Computational notebook: an antibody Fv against the RNA-binding protein Hfq

The target was Hfq from a Bacillota bacterium, a small RNA-binding protein; the sequence used may be one domain of it. Hfq is well known as a bacterial RNA chaperone.

Target sequence: MNKLTQNLQDRFLDLLRSQNIAVTVYLLNGYQIKGVITGFDSFTIVVSDGTREDLIYKHAISTITPSRFVNFIPTKEKGENAESG

The binder was an antibody Fv, a heavy-chain variable domain (H:) paired with a light-chain one (L:). Residues are numbered sequentially along each chain, not by an antibody scheme.

Starting design: VH: QVQLVQSGAEVKKPGSSVKVSCKASGGFFRRTNISWVRQAPGQGLEWMGRIILMTGTANYAQKFQGRVTITADESTSTAYMELSSLRSEDTAVYYCASEDIYGIPPGDYFTIWGQGTMVTVSS VL: DIQMTQSPSSLSASVGDRVTITCRASQGILPFLAWYQQKPGKAPKLLIYDADRLQTGVPSRFSGSGSGTDFTFTISSLQPEDIATYYCQQNFKTPYTFGGGTKVEIK

The site lay across neighboring strands and loops of the target. The heavy chain faced target residues Tyr26, Asn29, Gly30, Tyr31 and Thr65, a stretch with much exposed backbone. The light chain covered an apolar patch at Ala22, Val23, Gly35 and Val36, bordered by charged Lys34 and Asp49, with Thr51 and Ser67 nearby. All structures and outcomes here were computed, not measured, and the predicted effects on binding may be mistaken. The template was the best design so far, at first the starting design, and each variant was compared with it.

1. The first edit was L:L30K, in CDR-L1. The variant ranked far lower than the template, which stayed unchanged. L:Leu30 had packed against target Ala22, Gly35 and Val36. With lysine there, the prediction gave no trustworthy placement of the antibody, so no new contacts could be read. A likely reason is that a charged side chain was a poor substitute for leucine on an apolar patch.

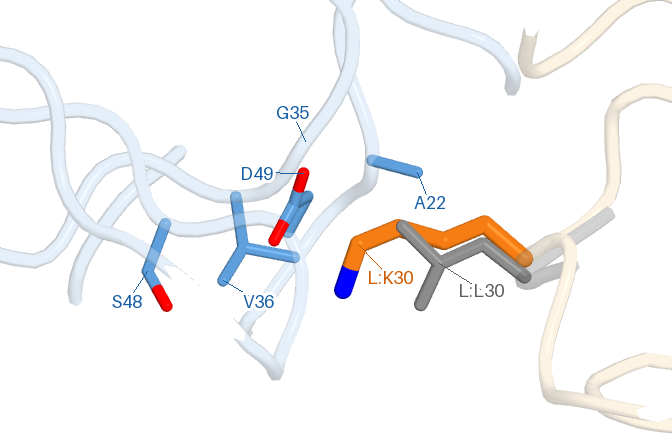
Close-up of L:L30K laid onto the earlier design's pose, with target residues Ala22, Gly35, Val36, Ser48 and Asp49; the old side chain is gray, the new one orange and the target blue. In every panel, a dashed line is a polar contact in that particular model; the text follows the consensus of the predictions, so the two can differ.

2. Next came L:F92R, in CDR-L3. Predicted binding was far weaker, and the template was kept. L:Phe92 had rested on target Lys34 and Asp49. The arginine variant had no reliable predicted pose. Arginine would have brought a positive charge close to Lys34, which may have outweighed any attraction to Asp49.

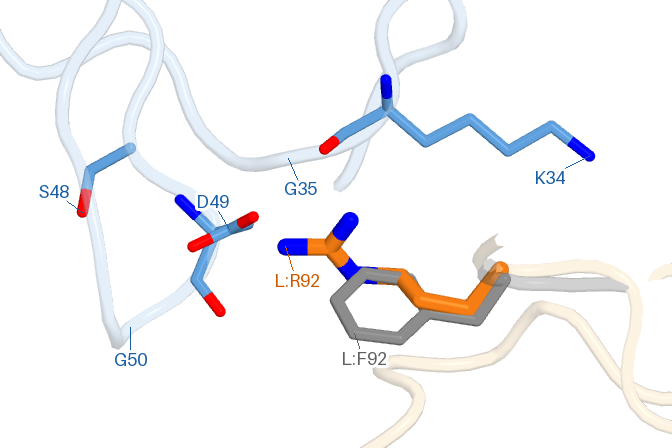
Close-up of L:F92R laid onto the earlier design's pose, with target residues Lys34, Gly35, Ser48, Asp49 and Gly50.

3. The edit L:P31T replaced a CDR-L1 proline. The variant scored level with the template and was not carried forward. L:Pro31 had packed on target Ala22; L:Thr31 made only slight contact with Ala22 and Ser67. The pose also shifted. L:Asp50 gained a hydrogen bond to Ser67 and a salt bridge with Arg68, while H:Ile52 and H:Thr55 lost their packing on Gly30, Tyr31 and Asn29. These gains and losses may roughly have cancelled.

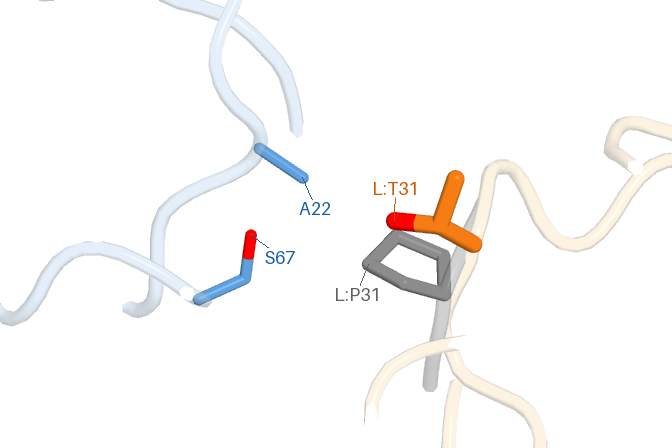
Close-up of L:P31T with target residues Ala22 and Ser67.

4. In CDR-H2, the edit was H:T55N. This variant was predicted to stabilize the complex, and it became the new template. H:Thr55 had only packed on target Asn29. The side chain of H:Asn55 made a hydrogen bond to the backbone of Asn29 and also packed on Tyr31, while neighboring H:Met54 now packed on Gly30. Asparagine's polar amide probably suited the exposed backbone of this loop.

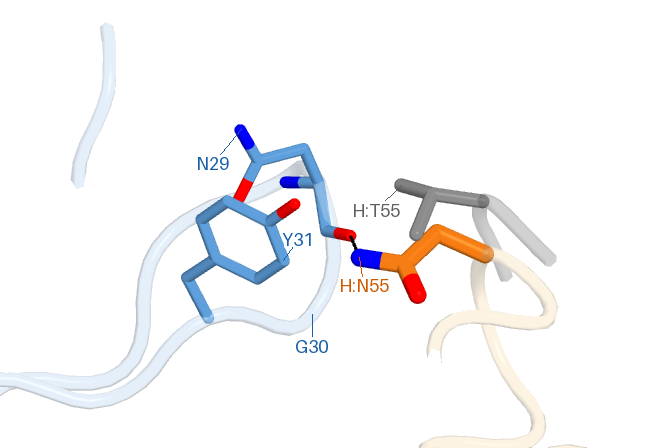
Close-up of H:T55N with target residues Asn29, Gly30 and Tyr31.

5. Position 31 of the light chain was edited again, now as L:P31K. The variant was predicted to destabilize the complex severely, so proline stayed. The packing of L:Pro31 on target Ala22 was gone, and L:Lys31 sat near Arg68, a residue of like charge. The pose shifted: H:Arg50, H:Thr57 and H:Asp108 picked up contacts with Gln32, Gly30 and Tyr26, but H:Ile52 left Tyr31, H:Met54 left Gly30, and H:Asn55 lost its hydrogen bond to Asn29. Charge repulsion probably contributed.

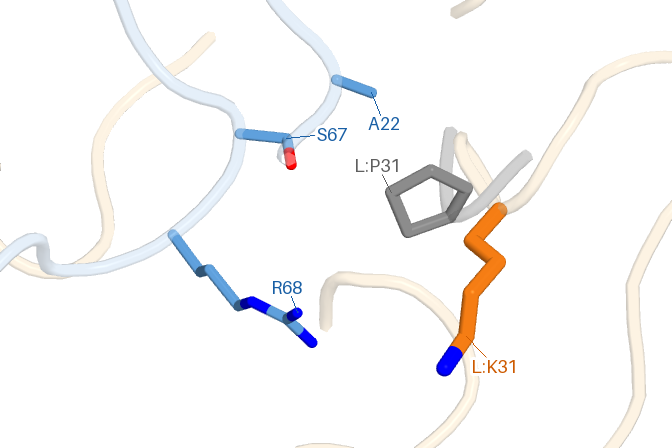
Close-up of L:P31K with target residues Ala22, Ser67 and Arg68.

6. The edit H:M54Y put an aromatic ring in CDR-H2. The variant scored below the template, and methionine was retained. H:Met54 had packed on target Asn29 and Gly30; H:Tyr54 packed on Leu28 and Asn29 instead. L:Lys93 gained packing on Asp49, but H:Thr57 lost its hydrogen bond to Tyr31. The bulkier tyrosine may have fitted less well beside Gly30.

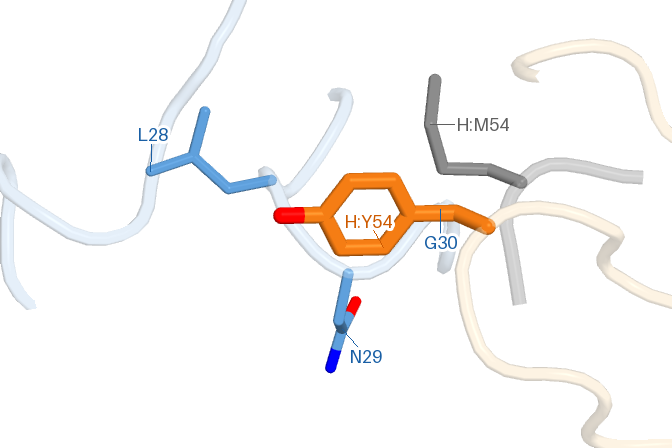
Close-up of H:M54Y with target residues Leu28, Asn29 and Gly30.

7. With H:R50S, a long charged side chain in CDR-H2 became a short polar one. There was no real change in rank, and the template kept its arginine. H:Arg50 had made only marginal contact with target Gln32, and H:Ser50 had no lasting contact with the target at all. In this template the arginine was evidently contributing little, so there was little to lose.

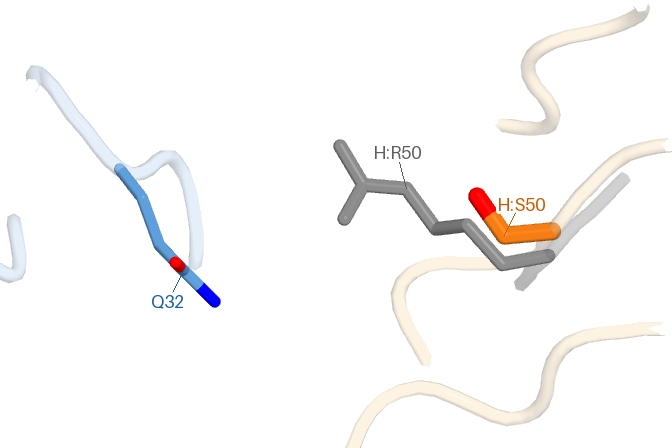
Close-up of H:R50S with target residue Gln32.

8. Two CDR-L3 edits were made together, L:N91Q and L:K93S. Predicted binding was weaker, and neither was carried forward. L:Gln91 preserved the hydrogen bond that the backbone at this position made to target Lys34. L:Ser93, however, held no stable contact where L:Lys93 had formed a salt bridge with Asp49, and L:Arg53 lost its hydrogen bond to the backbone of Ser67. The missing salt bridge is a plausible cause, since serine carries no charge, but the two edits were not separated.

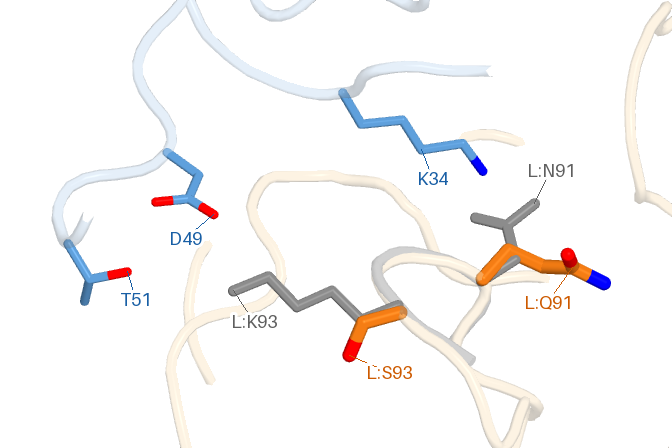
Close-up of L:N91Q and L:K93S with target residues Lys34, Asp49 and Thr51.

9. The edit H:I52F enlarged an apolar side chain in CDR-H2. The variant ranked lower, and isoleucine stayed. Both H:Ile52 and H:Phe52 packed on target Gly30 and Tyr31, so the direct contacts were the same. The differences were nearby: H:Met54 no longer packed on Gly30, and H:Thr57 lost its hydrogen bond to Tyr31. The larger ring may have disturbed these neighbors.

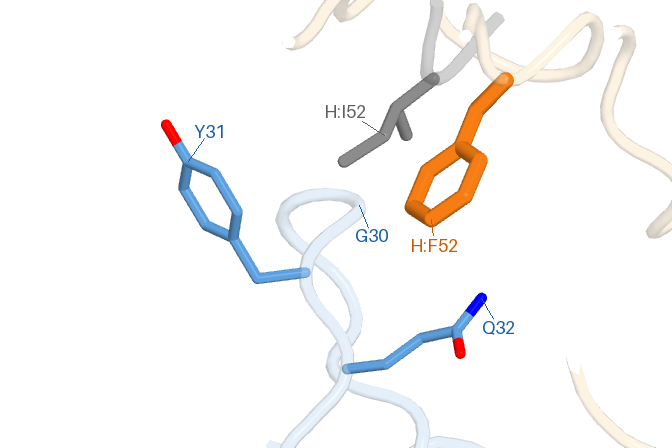
Close-up of H:I52F with target residues Gly30, Tyr31 and Gln32.

10. One edit in each chain was combined here: H:P106G in CDR-H3 and L:F32I in CDR-L1. The pair scored far below the template, and both were dropped. H:Pro106 had only grazed target Tyr26 and Thr65, whereas L:Phe32 had packed on Ala22, Val23 and Lys34. No dependable pose was predicted for the double variant. Losing the aromatic ring may have mattered more, given its wider contacts, but this variant could not assign the blame.

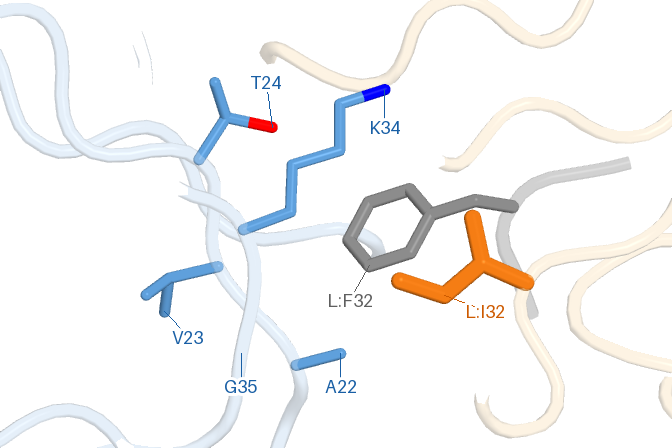
Close-up of L:F32I, one of the two edits, with target residues Ala22, Val23, Thr24, Lys34 and Gly35.

11. The edit H:D108Y exchanged an acidic CDR-H3 residue for an aromatic one. It was predicted to destabilize the complex, and aspartate was kept. H:Asp108 had been only at the edge of contact with target Gln32, while H:Tyr108 packed on it. The variant thus gained a contact yet ranked lower, and the listed contacts do not explain why.

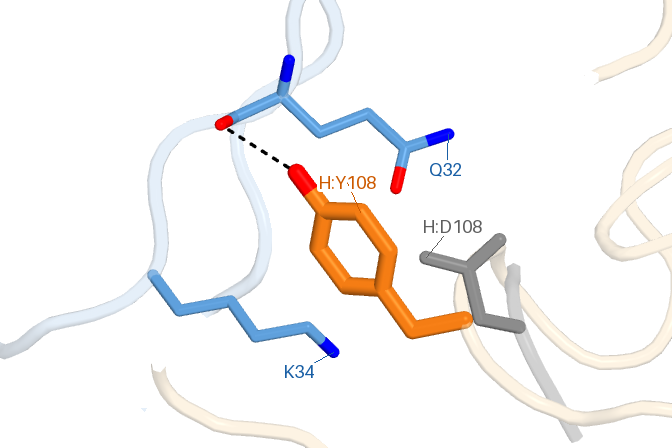
Close-up of H:D108Y with target residues Gln32 and Lys34.

12. The edit L:F32R was made alone at the CDR-L1 aromatic position. Predicted binding was far weaker, and phenylalanine remained. L:Phe32 had packed on target Ala22, Val23 and Lys34; with arginine, the model offered no credible arrangement. A positive charge was probably unwelcome beside Lys34 and the apolar residues around it.

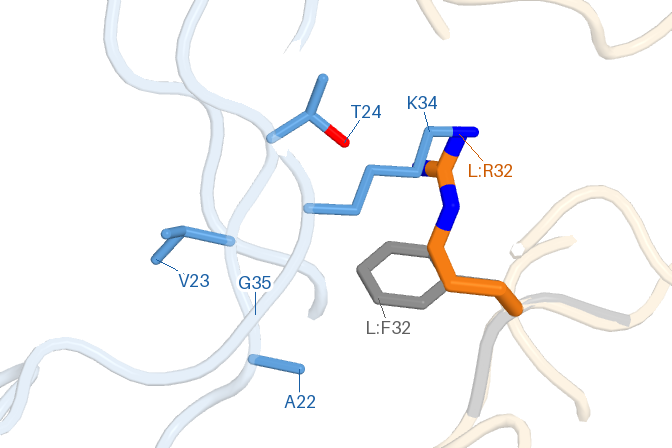
Close-up of L:F32R laid onto the earlier design's pose, with target residues Ala22, Val23, Thr24, Lys34 and Gly35.

13. In CDR-L3, L:F92W exchanged one aromatic side chain for a larger one. The variant ranked far lower, leaving the template as it was. L:Phe92 had packed on target Lys34 and Asp49, but no confident placement came back for tryptophan. Aromatic character alone was therefore not enough here; the extra size may have been too much for the space.

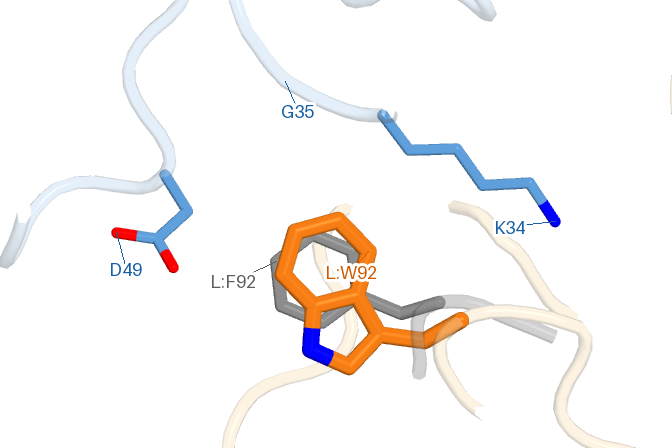
Close-up of L:F92W with target residues Lys34, Gly35 and Asp49.

14. Both light-chain aromatic positions were edited at once, L:F32W and L:F92L. The double variant scored far below the template, and neither edit was kept. The two phenylalanines had together covered target Ala22, Val23, Lys34 and Asp49, and the prediction could not settle on a pose without them. Changed size at either position might be responsible, but the pair does not show which edit did the harm.

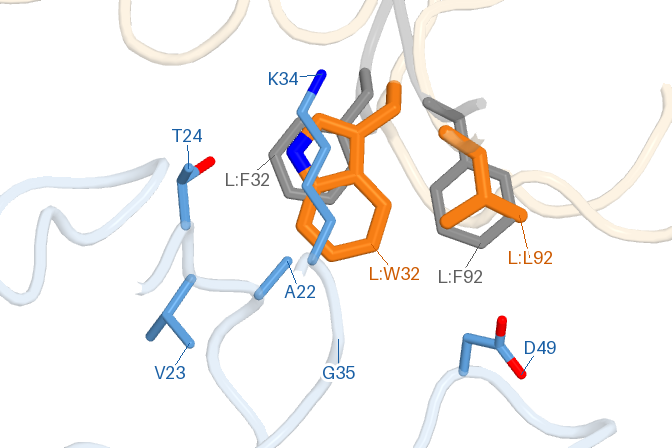
Close-up of L:F32W and L:F92L with target residues Ala22, Val23, Thr24, Lys34, Gly35 and Asp49.

15. The edit L:F32Y kept the ring and added a hydroxyl group. The variant ranked lower, though not drastically so, and phenylalanine stayed. L:Tyr32 still packed on target Ala22 and Lys34, and it made hydrogen bonds to the backbone of Val23 and Thr24. H:Arg50 and H:Glu99 gained hydrogen bonds to Gln32, and H:Pro106 packed on Thr63. Against that, H:Met54 lost its packing on Gly30, H:Asn55 its bond to Asn29, and H:Thr57 its bond to Tyr31. The added polar group may have suited this largely apolar spot less well.

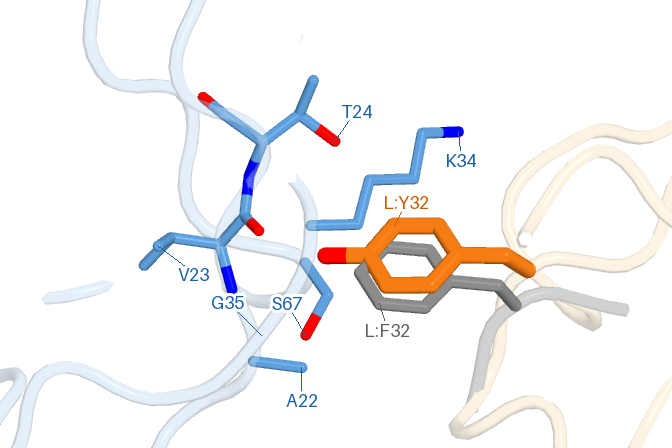
Close-up of L:F32Y with target residues Ala22, Val23, Thr24, Lys34, Gly35 and Ser67.

16. Two edits were paired across the chains, H:M54I in CDR-H2 and L:R53N in CDR-L2. Predicted binding was stronger, and both entered the template. H:Ile54 packed on target Asn29 but not Gly30, and L:Asn53 preserved the side-chain hydrogen bond to the backbone of Ser67. Elsewhere, H:Asn33 bonded to the backbone of Gly30, H:Arg50 to Gln32, and H:Ile101 packed on Gly30. H:Thr57 lost its contacts with Tyr31, and the backbone of H:Gly107 its bond to Tyr26. The new contacts may have outweighed the lost ones, but the share due to each edit is unknown.

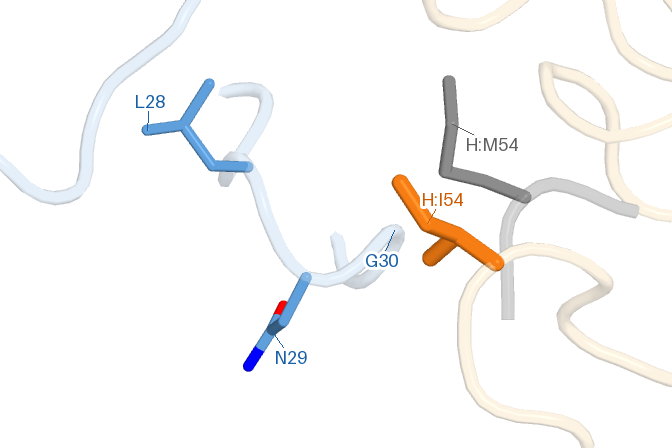
Close-up of H:M54I, one of the two edits, with target residues Leu28, Asn29 and Gly30.

17. The edit H:Y102F removed a hydroxyl group in CDR-H3. The variant scored above the template and replaced it. H:Tyr102 had made hydrogen bonds to the backbone of target Leu27, Leu28 and Gly30 while packing on Leu28 and Ser62. H:Phe102 kept the packing and lost the bonds, so the contacts alone do not account for the gain. Perhaps the less polar ring was simply better suited to lying against Leu28.

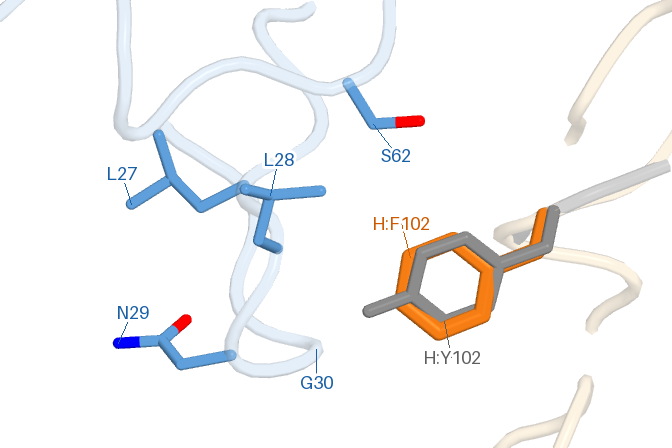
Close-up of H:Y102F with target residues Leu27, Leu28, Asn29, Gly30 and Ser62.

This last variant was the best design overall. It carried H:M54I, H:T55N, H:Y102F and L:R53N, and it ranked far above the starting design, with a confidently predicted interface.

Final design: VH: QVQLVQSGAEVKKPGSSVKVSCKASGGFFRRTNISWVRQAPGQGLEWMGRIILINGTANYAQKFQGRVTITADESTSTAYMELSSLRSEDTAVYYCASEDIFGIPPGDYFTIWGQGTMVTVSS VL: DIQMTQSPSSLSASVGDRVTITCRASQGILPFLAWYQQKPGKAPKLLIYDADNLQTGVPSRFSGSGSGTDFTFTISSLQPEDIATYYCQQNFKTPYTFGGGTKVEIK

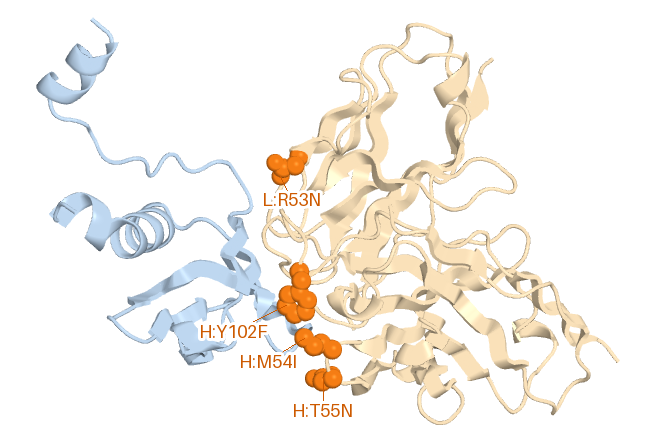
The whole final complex, with the target pale blue, the binder pale orange and the side chains that differ from the start shown as orange spheres.

What this target wants, as far as the predictions go, is an apolar light-chain anchor and a heavy chain that reads exposed backbone. At L:32 they favored phenylalanine: tyrosine was tolerated at a cost and arginine fared far worse, while isoleucine and tryptophan failed only in paired variants. At L:92 they again favored phenylalanine over arginine or tryptophan, with leucine untested alone. Leucine suited L:30, where lysine did badly. At L:31, proline and threonine were nearly equal, but lysine near Arg68 was best avoided. The general warning is against adding positive charge around Ala22, Lys34 and Arg68. L:Lys93, by contrast, faced Asp49 and is worth keeping, though its loss was tested only alongside another edit.

On the heavy chain, the predictions favored a compact apolar residue at H:52, asparagine at H:55 to bond with the backbone of Asn29, and phenylalanine at H:102 against Leu28 and Ser62. Tyrosine was disfavored at H:54; isoleucine there and asparagine at L:53 look promising, but only as a pair. Aspartate was preferred to tyrosine at H:108, and in the final model it formed a salt bridge with Lys34. H:Arg50 was dispensable when tested, but it later bonded to Gln32 and was not tested again. More contacts, or larger side chains, did not reliably mean a better predicted rank.